Student: The target is the serine/threonine-protein kinase RsbW: MSQNRINLEIEIPTQTRYLGLIGNIGEQLARDLSGYAGDHDLLAYTLNLVLTEALSNVMKYAGSENQILRVCINIEADTLSIQVHDQGRGFDLDKLPSTEPESLSERGRGIFIMRQLMDSVDYRKTEAGNVLEMKKKLA

The starting nanobody, numbered sequentially along its chain, is: QLQLVESGGGLVQAGGSMRLSCAASGFNFIGFMGWHRQAPGKQRELVAKIVDIITNYDDSVKGRFTISRDNTKNTVYLQMNSLKVEDTAVYYCAALDLVKKGFEFYWGQGTQVTVSS

The two are predicted to dock like this:
Amino acid sequence: MSQNRINLEIEIPTQTRYLGLIGNIGEQLARDLSGYAGDHDLLAYTLNLVLTEALSNVMKYAGSENQILRVCINIEADTLSIQVHDQGRGFDLDKLPSTEPESLSERGRGIFIMRQLMDSVDYRKTEAGNVLEMKKKLA
Amino acid sequence: QLQLVESGGGLVQAGGSMRLSCAASGFNFIGFMGWHRQAPGKQRELVAKIVDIITNYDDSVKGRFTISRDNTKNTVYLQMNSLKVEDTAVYYCAALDLVKKGFEFYWGQGTQVTVSS
């Protein structure tokens, strides 16, 4: 089993009351991450914000009401990976606006934030449902 | 011209109330803003934060402090009730700047809150 590998999988109902819980879990993970040379406060709030925006977007746009969302947070080989799995209709990530600050309207704000904070953001349909995946190199 | 401007600090008797304000200009409060405090000889600690619409509080202030935001004024507030001598600290407003290349956690200059018994 790999040393330094972290893998968290969490299942929650598709309800906004759980956003704070998931965000705080990500925040605490970042604060406790051993061997991270960067700013732990910056990483903590980055994880909280990215998780909150990712879940908010999936809850809002994926058509997954009254379903279970599965949140996966993985750290391996200095790469942070976050996935949100849903069973809804999904949405087209490329049809949401992601332009400069004056376009930070309600519809595109979360995607813009995720892309500013993470190295990659992808939303794809698979045979097992939809997956929003974000990655960030930690070192 | 990025600015966080704190106001509202000062001297207050124990049991009293005070409201701090933090006005942001030059960036939008996109997703995160919060209040930290630092007492003499101690590390800076988080007091309250807003992440999108979700608020969180340190256990030592829960039920006494309330964070709120007015997006039309790009301002966040910290309402502090039932103040204790232990709340004496410099209070800093903090925000994450998401509109520039790179990521930075911006701090205000701080405002002194002194609670006398």
């Amino acid at each position: 089993m790999s040393q330094n590998r972290i893998n968290l999988e969490i299942e929650i109902p598709t309800q906004t009351r759980y956003l704070g819980l998931i965000g705080n879990i990500g925040e605490q993970l970042a604060r406790d991450l051993s061997g991270y040379a960067g700013d732990h406060d910056l990483l903590a709030y980055t994880l909280n914000l990215v998780l909150t925006e990712a879940l908010s977007n999936v809850m809002k746009y994926a058509g997954s009401e009254n379903q279970i969302l599965r949140v996966c947070i993985n750290i391996e080989a200095d790469t942070l990976s976050i996935q949100v799995h849903d069973q809804g209709r999904g949405f087209d990530l490329d049809k949401l606006p992601s332009t400069e600050p004056e376009s930070l309207s309600e519809r595109g704000r979360g995607i813009f934030i995720m892309r500013q904070l993470m190295d990659s953001v992808d939303y794809r349909k698979t045979e097992a449902g939809n997956v929003l995946e974000m990655k960030k190199k930690l070192a | 011209q990025l600015q966080l401007v704190e106001s509202g600090g000062g001297l207050v008797q124990a049991g009293g109330s005070m409201r701090l304000s933090c006005a942001a200009s030059g960036f939008n409060f996109i997703g995160f803003m919060g209040w930290h405090r630092q007492a003499p000889g101690k590390q800076r600690e988080l007091v309250a934060k807003i992440v999108d619409i979700i608020t969180n509080y340190d256990d030592s202030v829960k039920g006494r402090f309330t964070i709120s935001r007015d997006n039309t004024k790009n301002t966040v507030y910290l309402q502090m009730n039932s103040l204790k001598v232990e709340d004496t600290a410099v209070y800093y407003c903090a925000a994450l700047d998401l509109v520039k290349k790179g990521f930075e956690f911006y701090w205000g200059q701080g405002t002194q809150v002194t609670v006398s018994s």

Tutor: All structures and outcomes here are computed predictions, not measurements.

Student: What does G31A+F32M do in the binder's CDR1?

Tutor: It is predicted to destabilize the complex. Originally, G31 grazes target L49 and F32 rests against target Y45. The variant cannot be placed reliably, so contacts do not explain the loss.

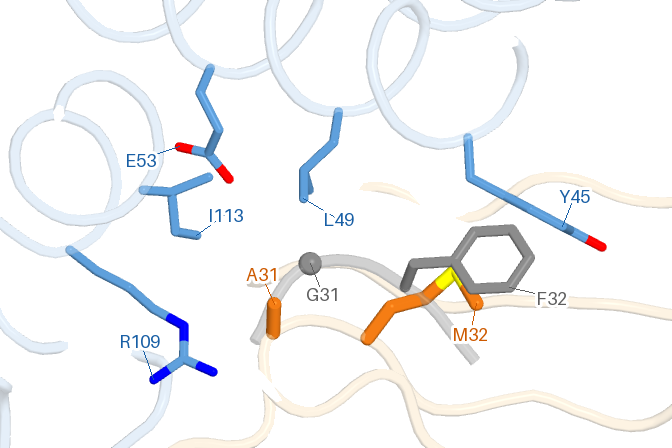
G31A+F32M near target Y45 and L49, with old side chains gray, new ones orange and target residues blue. Each close-up shows one of several predicted models, with close polar atoms joined by dashes; the text goes by what most predictions agree on, which may be fewer bonds.

Student: How about N56S+F103M, in CDR2 and CDR3?

Tutor: Predicted stability is essentially unchanged. Position 56 loses a faint contact with target N24. M103 keeps phenylalanine's contact with target L117 and trades Q116 for L42 and T46, perhaps an even exchange. The start remains the running best.

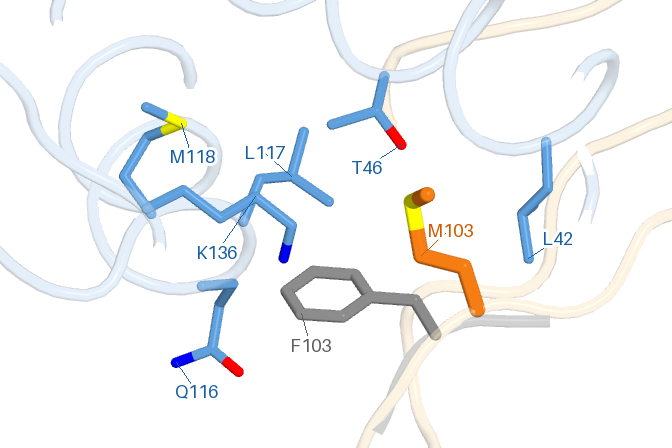
F103M among target L42, T46, Q116 and L117.

Student: And G31Y+K100S, in CDR1 and CDR3?

Tutor: This pair is predicted to destabilize the complex. G31 and K100 only brush target L49 and Q116, respectively. With no dependable pose for the variant, the cause stays unclear.

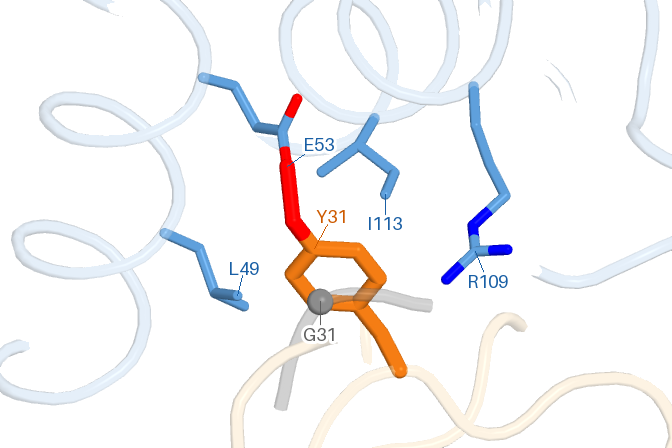
G31Y near target L49, E53, R109 and I113.

Student: What about G31D+N56P?

Tutor: Destabilization is again predicted. The old residues lightly touch target L49 and N24, and the new placement is uncertain. Aspartate might be unwelcome beside a leucine, or proline might distort CDR2.

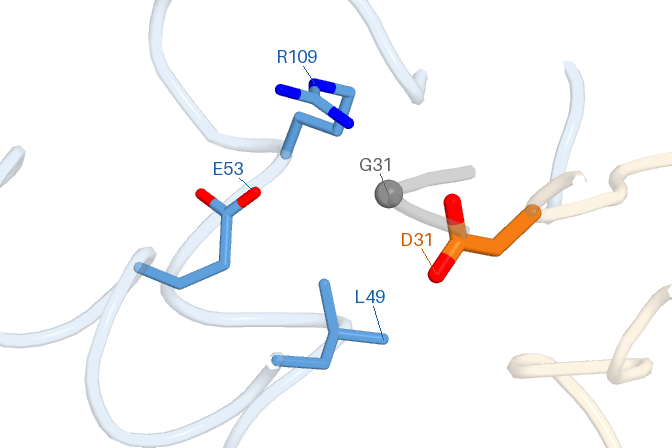
G31D, overlaid on the earlier pose, near target L49, E53 and R109.

Student: What happens with G31A+F103G?

Tutor: It is predicted to stabilize the complex and becomes the running best. A31 grazes target L49 and R109, while G103 gives up phenylalanine's packing against target Q116 and L117. Binder L98 and K101 gain hydrogen bonds to target Q116 and the R115 backbone, and binder F29 meets target F112, although CDR2 loses some contacts. Removing the ring may let CDR3 settle differently, but neither replacement is isolated.

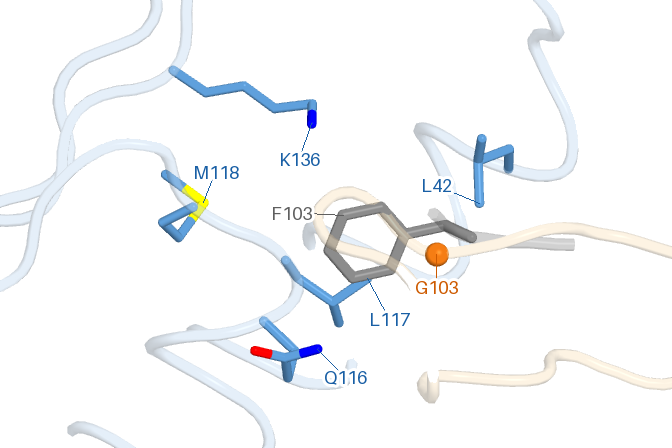
F103G beside target L42, Q116 and L117.

Student: What does G102M+G103N do in CDR3?

Tutor: It is predicted to destabilize the complex greatly. Beforehand, G102 hydrogen-bonds to target Q116, backbone to backbone, and G103 skims the surface. The variant has no trustworthy pose. This turn may depend on glycine's small size and flexibility.

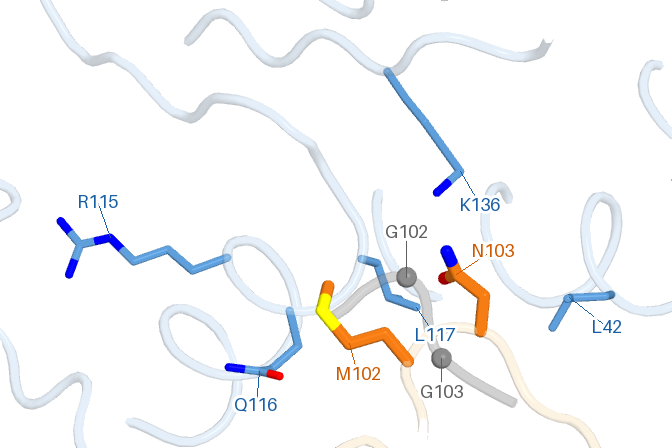
G102M+G103N near target R115, Q116 and L117.

Student: And A31I+F32M?

Tutor: This trial is predicted to stabilize the complex, and both replacements carry forward. Where alanine makes only glancing contacts, I31 nestles against target I113, while M32 retains the contact with target Y45. Since F32M also appears in a losing pair, isoleucine's hydrophobic reach is a plausible but unproven explanation.

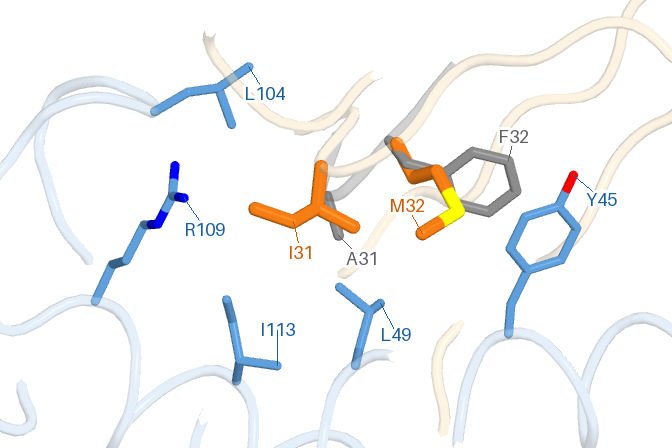
A31I+F32M with target Y45, L49 and I113.

Student: What comes of I31A+K100G?

Tutor: The prediction is a destabilized complex. A31 loses the packing against target I113, while position 100 grazes target Q116 either way. Binder L98 also loses its hydrogen bond to that glutamine, and gains elsewhere apparently fail to compensate. This supports isoleucine at 31, though K100G may contribute.

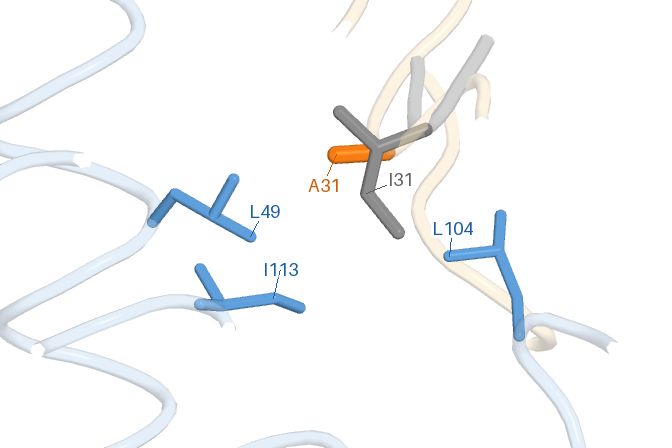
I31A near target L49, L104 and I113.

Student: How does A94M fare, at the base of CDR3?

Tutor: Modelled stability holds level, so alanine stays. Methionine reaches target Y45, where alanine has no consistent contact, but binder W107 leaves target D41. An added contact need not bring a net gain.

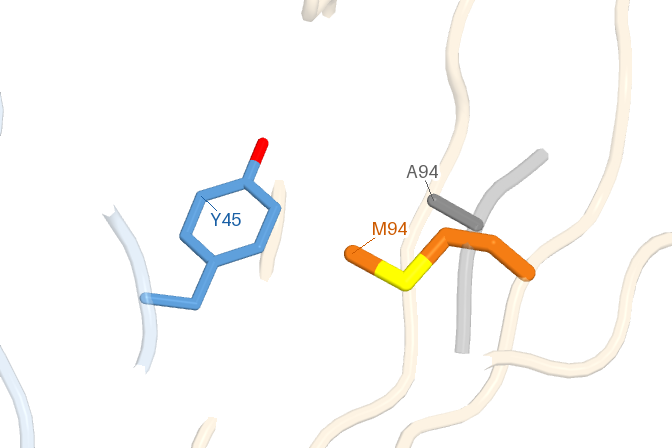
A94M beside target Y45.

Student: What about K49N+G103M?

Tutor: Strong destabilization is predicted. K49, in CDR2, forms a salt bridge with target E27 and lies against Y45, while G103 barely reaches the target. The variant's pose is unresolved. Neutral asparagine cannot keep that bridge, a plausible cause since M103 is tolerated earlier, albeit in another background.

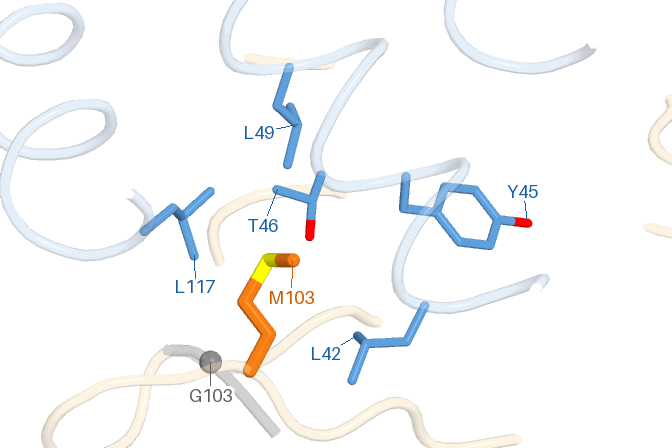
G103M near target L42, Y45, T46 and L117.

Student: And A94P+G103P?

Tutor: These are predicted to destabilize the complex. P94 makes no lasting contact, and P103 engages target L117 more fully than glycine. However, binder K101 loses its hydrogen bonds to the target backbone at R115 and M118, and binder M32 leaves target Y45. Proline's rigidity may shift the loops.

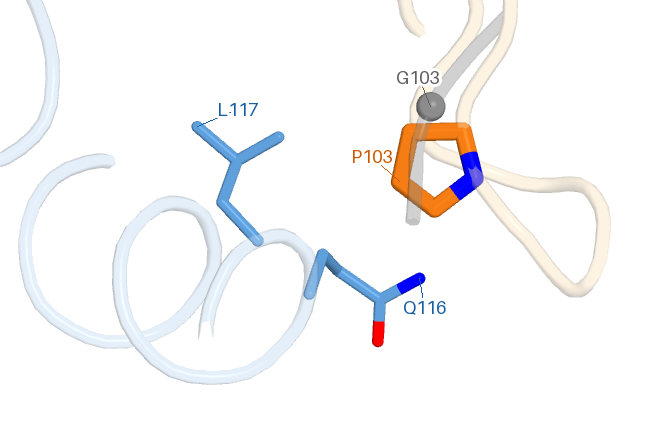
G103P beside target Q116 and L117.

Student: What does L98P do in CDR3?

Tutor: It is predicted to stabilize the complex greatly, and becomes the running best. Proline keeps leucine's contacts with target I113 and L117, but drops F112 and the backbone hydrogen bond to Q116. Meanwhile, binder N28 gains a hydrogen bond to target E100, and binder I31 and M32 meet target L49 and N48. Proline may hold CDR3 in a shape that also seats CDR1 better.

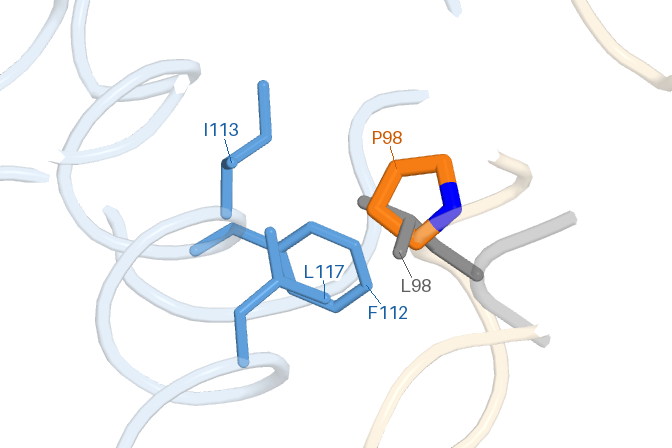
L98P with target F112, I113 and L117.

Student: How about A94F+G102S?

Tutor: The complex is predicted to be sharply destabilized. A94 by now touches target Y45, as does F94, and S102 keeps the backbone bond to target Q116. Yet binder N28 and G34 lose hydrogen bonds to target E100 and Y45, suggesting that added bulk displaces CDR1.

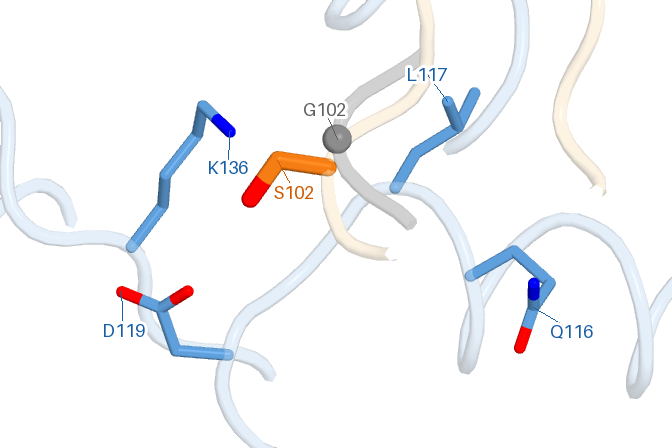
G102S near target Q116, L117 and D119.

Student: And I53H+A94W?

Tutor: This too is predicted to destabilize the complex greatly. In CDR2, H53 loses isoleucine's slight contact with target R109. W94 still meets target Y45, but the same N28 and G34 bonds disappear. Both trials suggest that a ring at 94 crowds the interface, though neither isolates it.

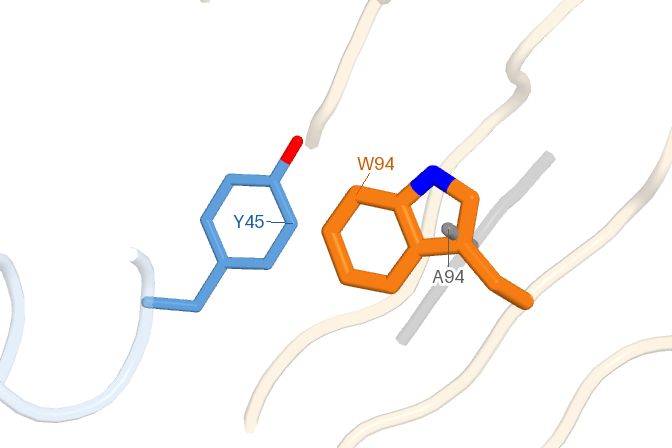
A94W beside target Y45.

Student: What happens with I54W in CDR2?

Tutor: It is predicted to destabilize the complex. Tryptophan keeps isoleucine's contact with target L19 and adds T16 and G20, but binder V51 and A94 lose contact with target N48 and Y45. The larger ring may gain local contact at the expense of central packing.

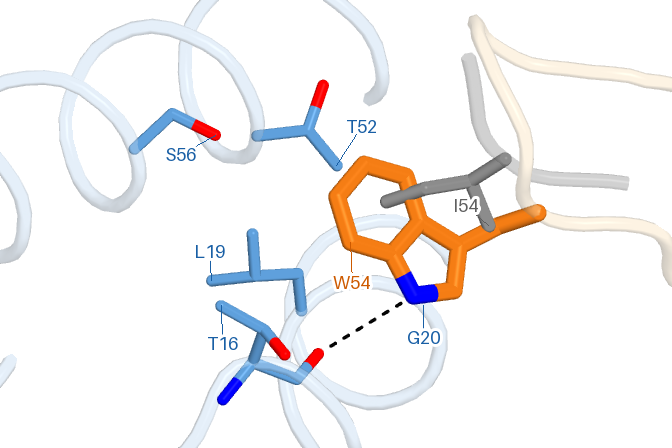
I54W with target T16, L19 and G20.

Student: And F105L in CDR3?

Tutor: Predicted stability stays about the same, so phenylalanine is kept. Both side chains lie against target D41, L42 and Y45, suggesting that hydrophobic bulk suffices without an aromatic ring.

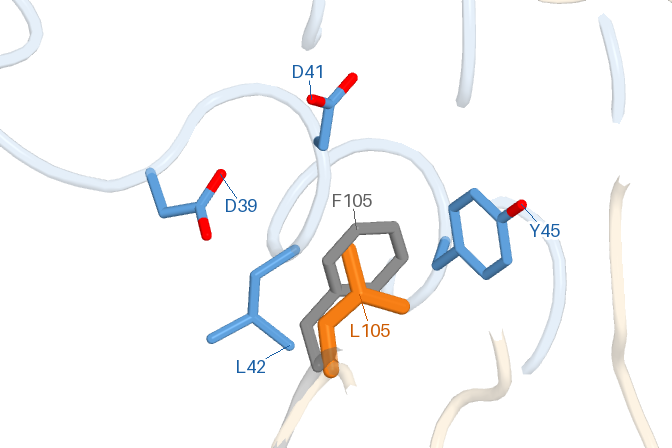
F105L among target D41, L42 and Y45.

Student: Which design is best overall?

Tutor: The one carrying G31I+F32M+L98P+F103G, predicted to form a far more stable complex than the start: QLQLVESGGGLVQAGGSMRLSCAASGFNFIIMMGWHRQAPGKQRELVAKIVDIITNYDDSVKGRFTISRDNTKNTVYLQMNSLKVEDTAVYYCAALDPVKKGGEFYWGQGTQVTVSS

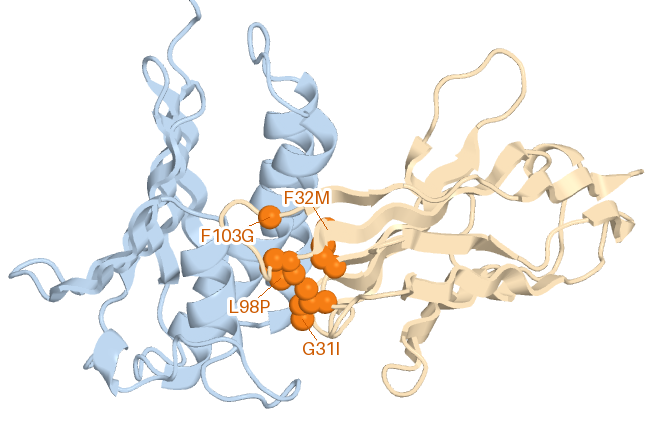
The whole final complex, with the target pale blue, the binder pale orange and changed side chains as orange spheres.

Student: What does this target want from a binder?

Tutor: The predictions favor moderately sized hydrophobic side chains against its helices: binder I31 and M32 across target Y45, L49 and I113, binder I54 on target L19, and phenylalanine or leucine at binder 105. Proline at binder 98, against target I113 and L117, is the clearest single gain.

Around that packing, the favored design pairs binder K49 and D52 with target E27 and R109, and hydrogen-bonds binder N28 to target E100 and binder G34 and H36 to target Y45. Its CDR3 turn, with glycines at 102 and 103, bonds to the target backbone around Q116.

The predictions disfavor tryptophan at binder 54 and, on evidence from paired replacements only, aromatic rings or proline at 94, tyrosine or aspartate at 31, larger residues at 102, and losing the charge at 49. Extra bulk tends to fare poorly when it costs contacts elsewhere.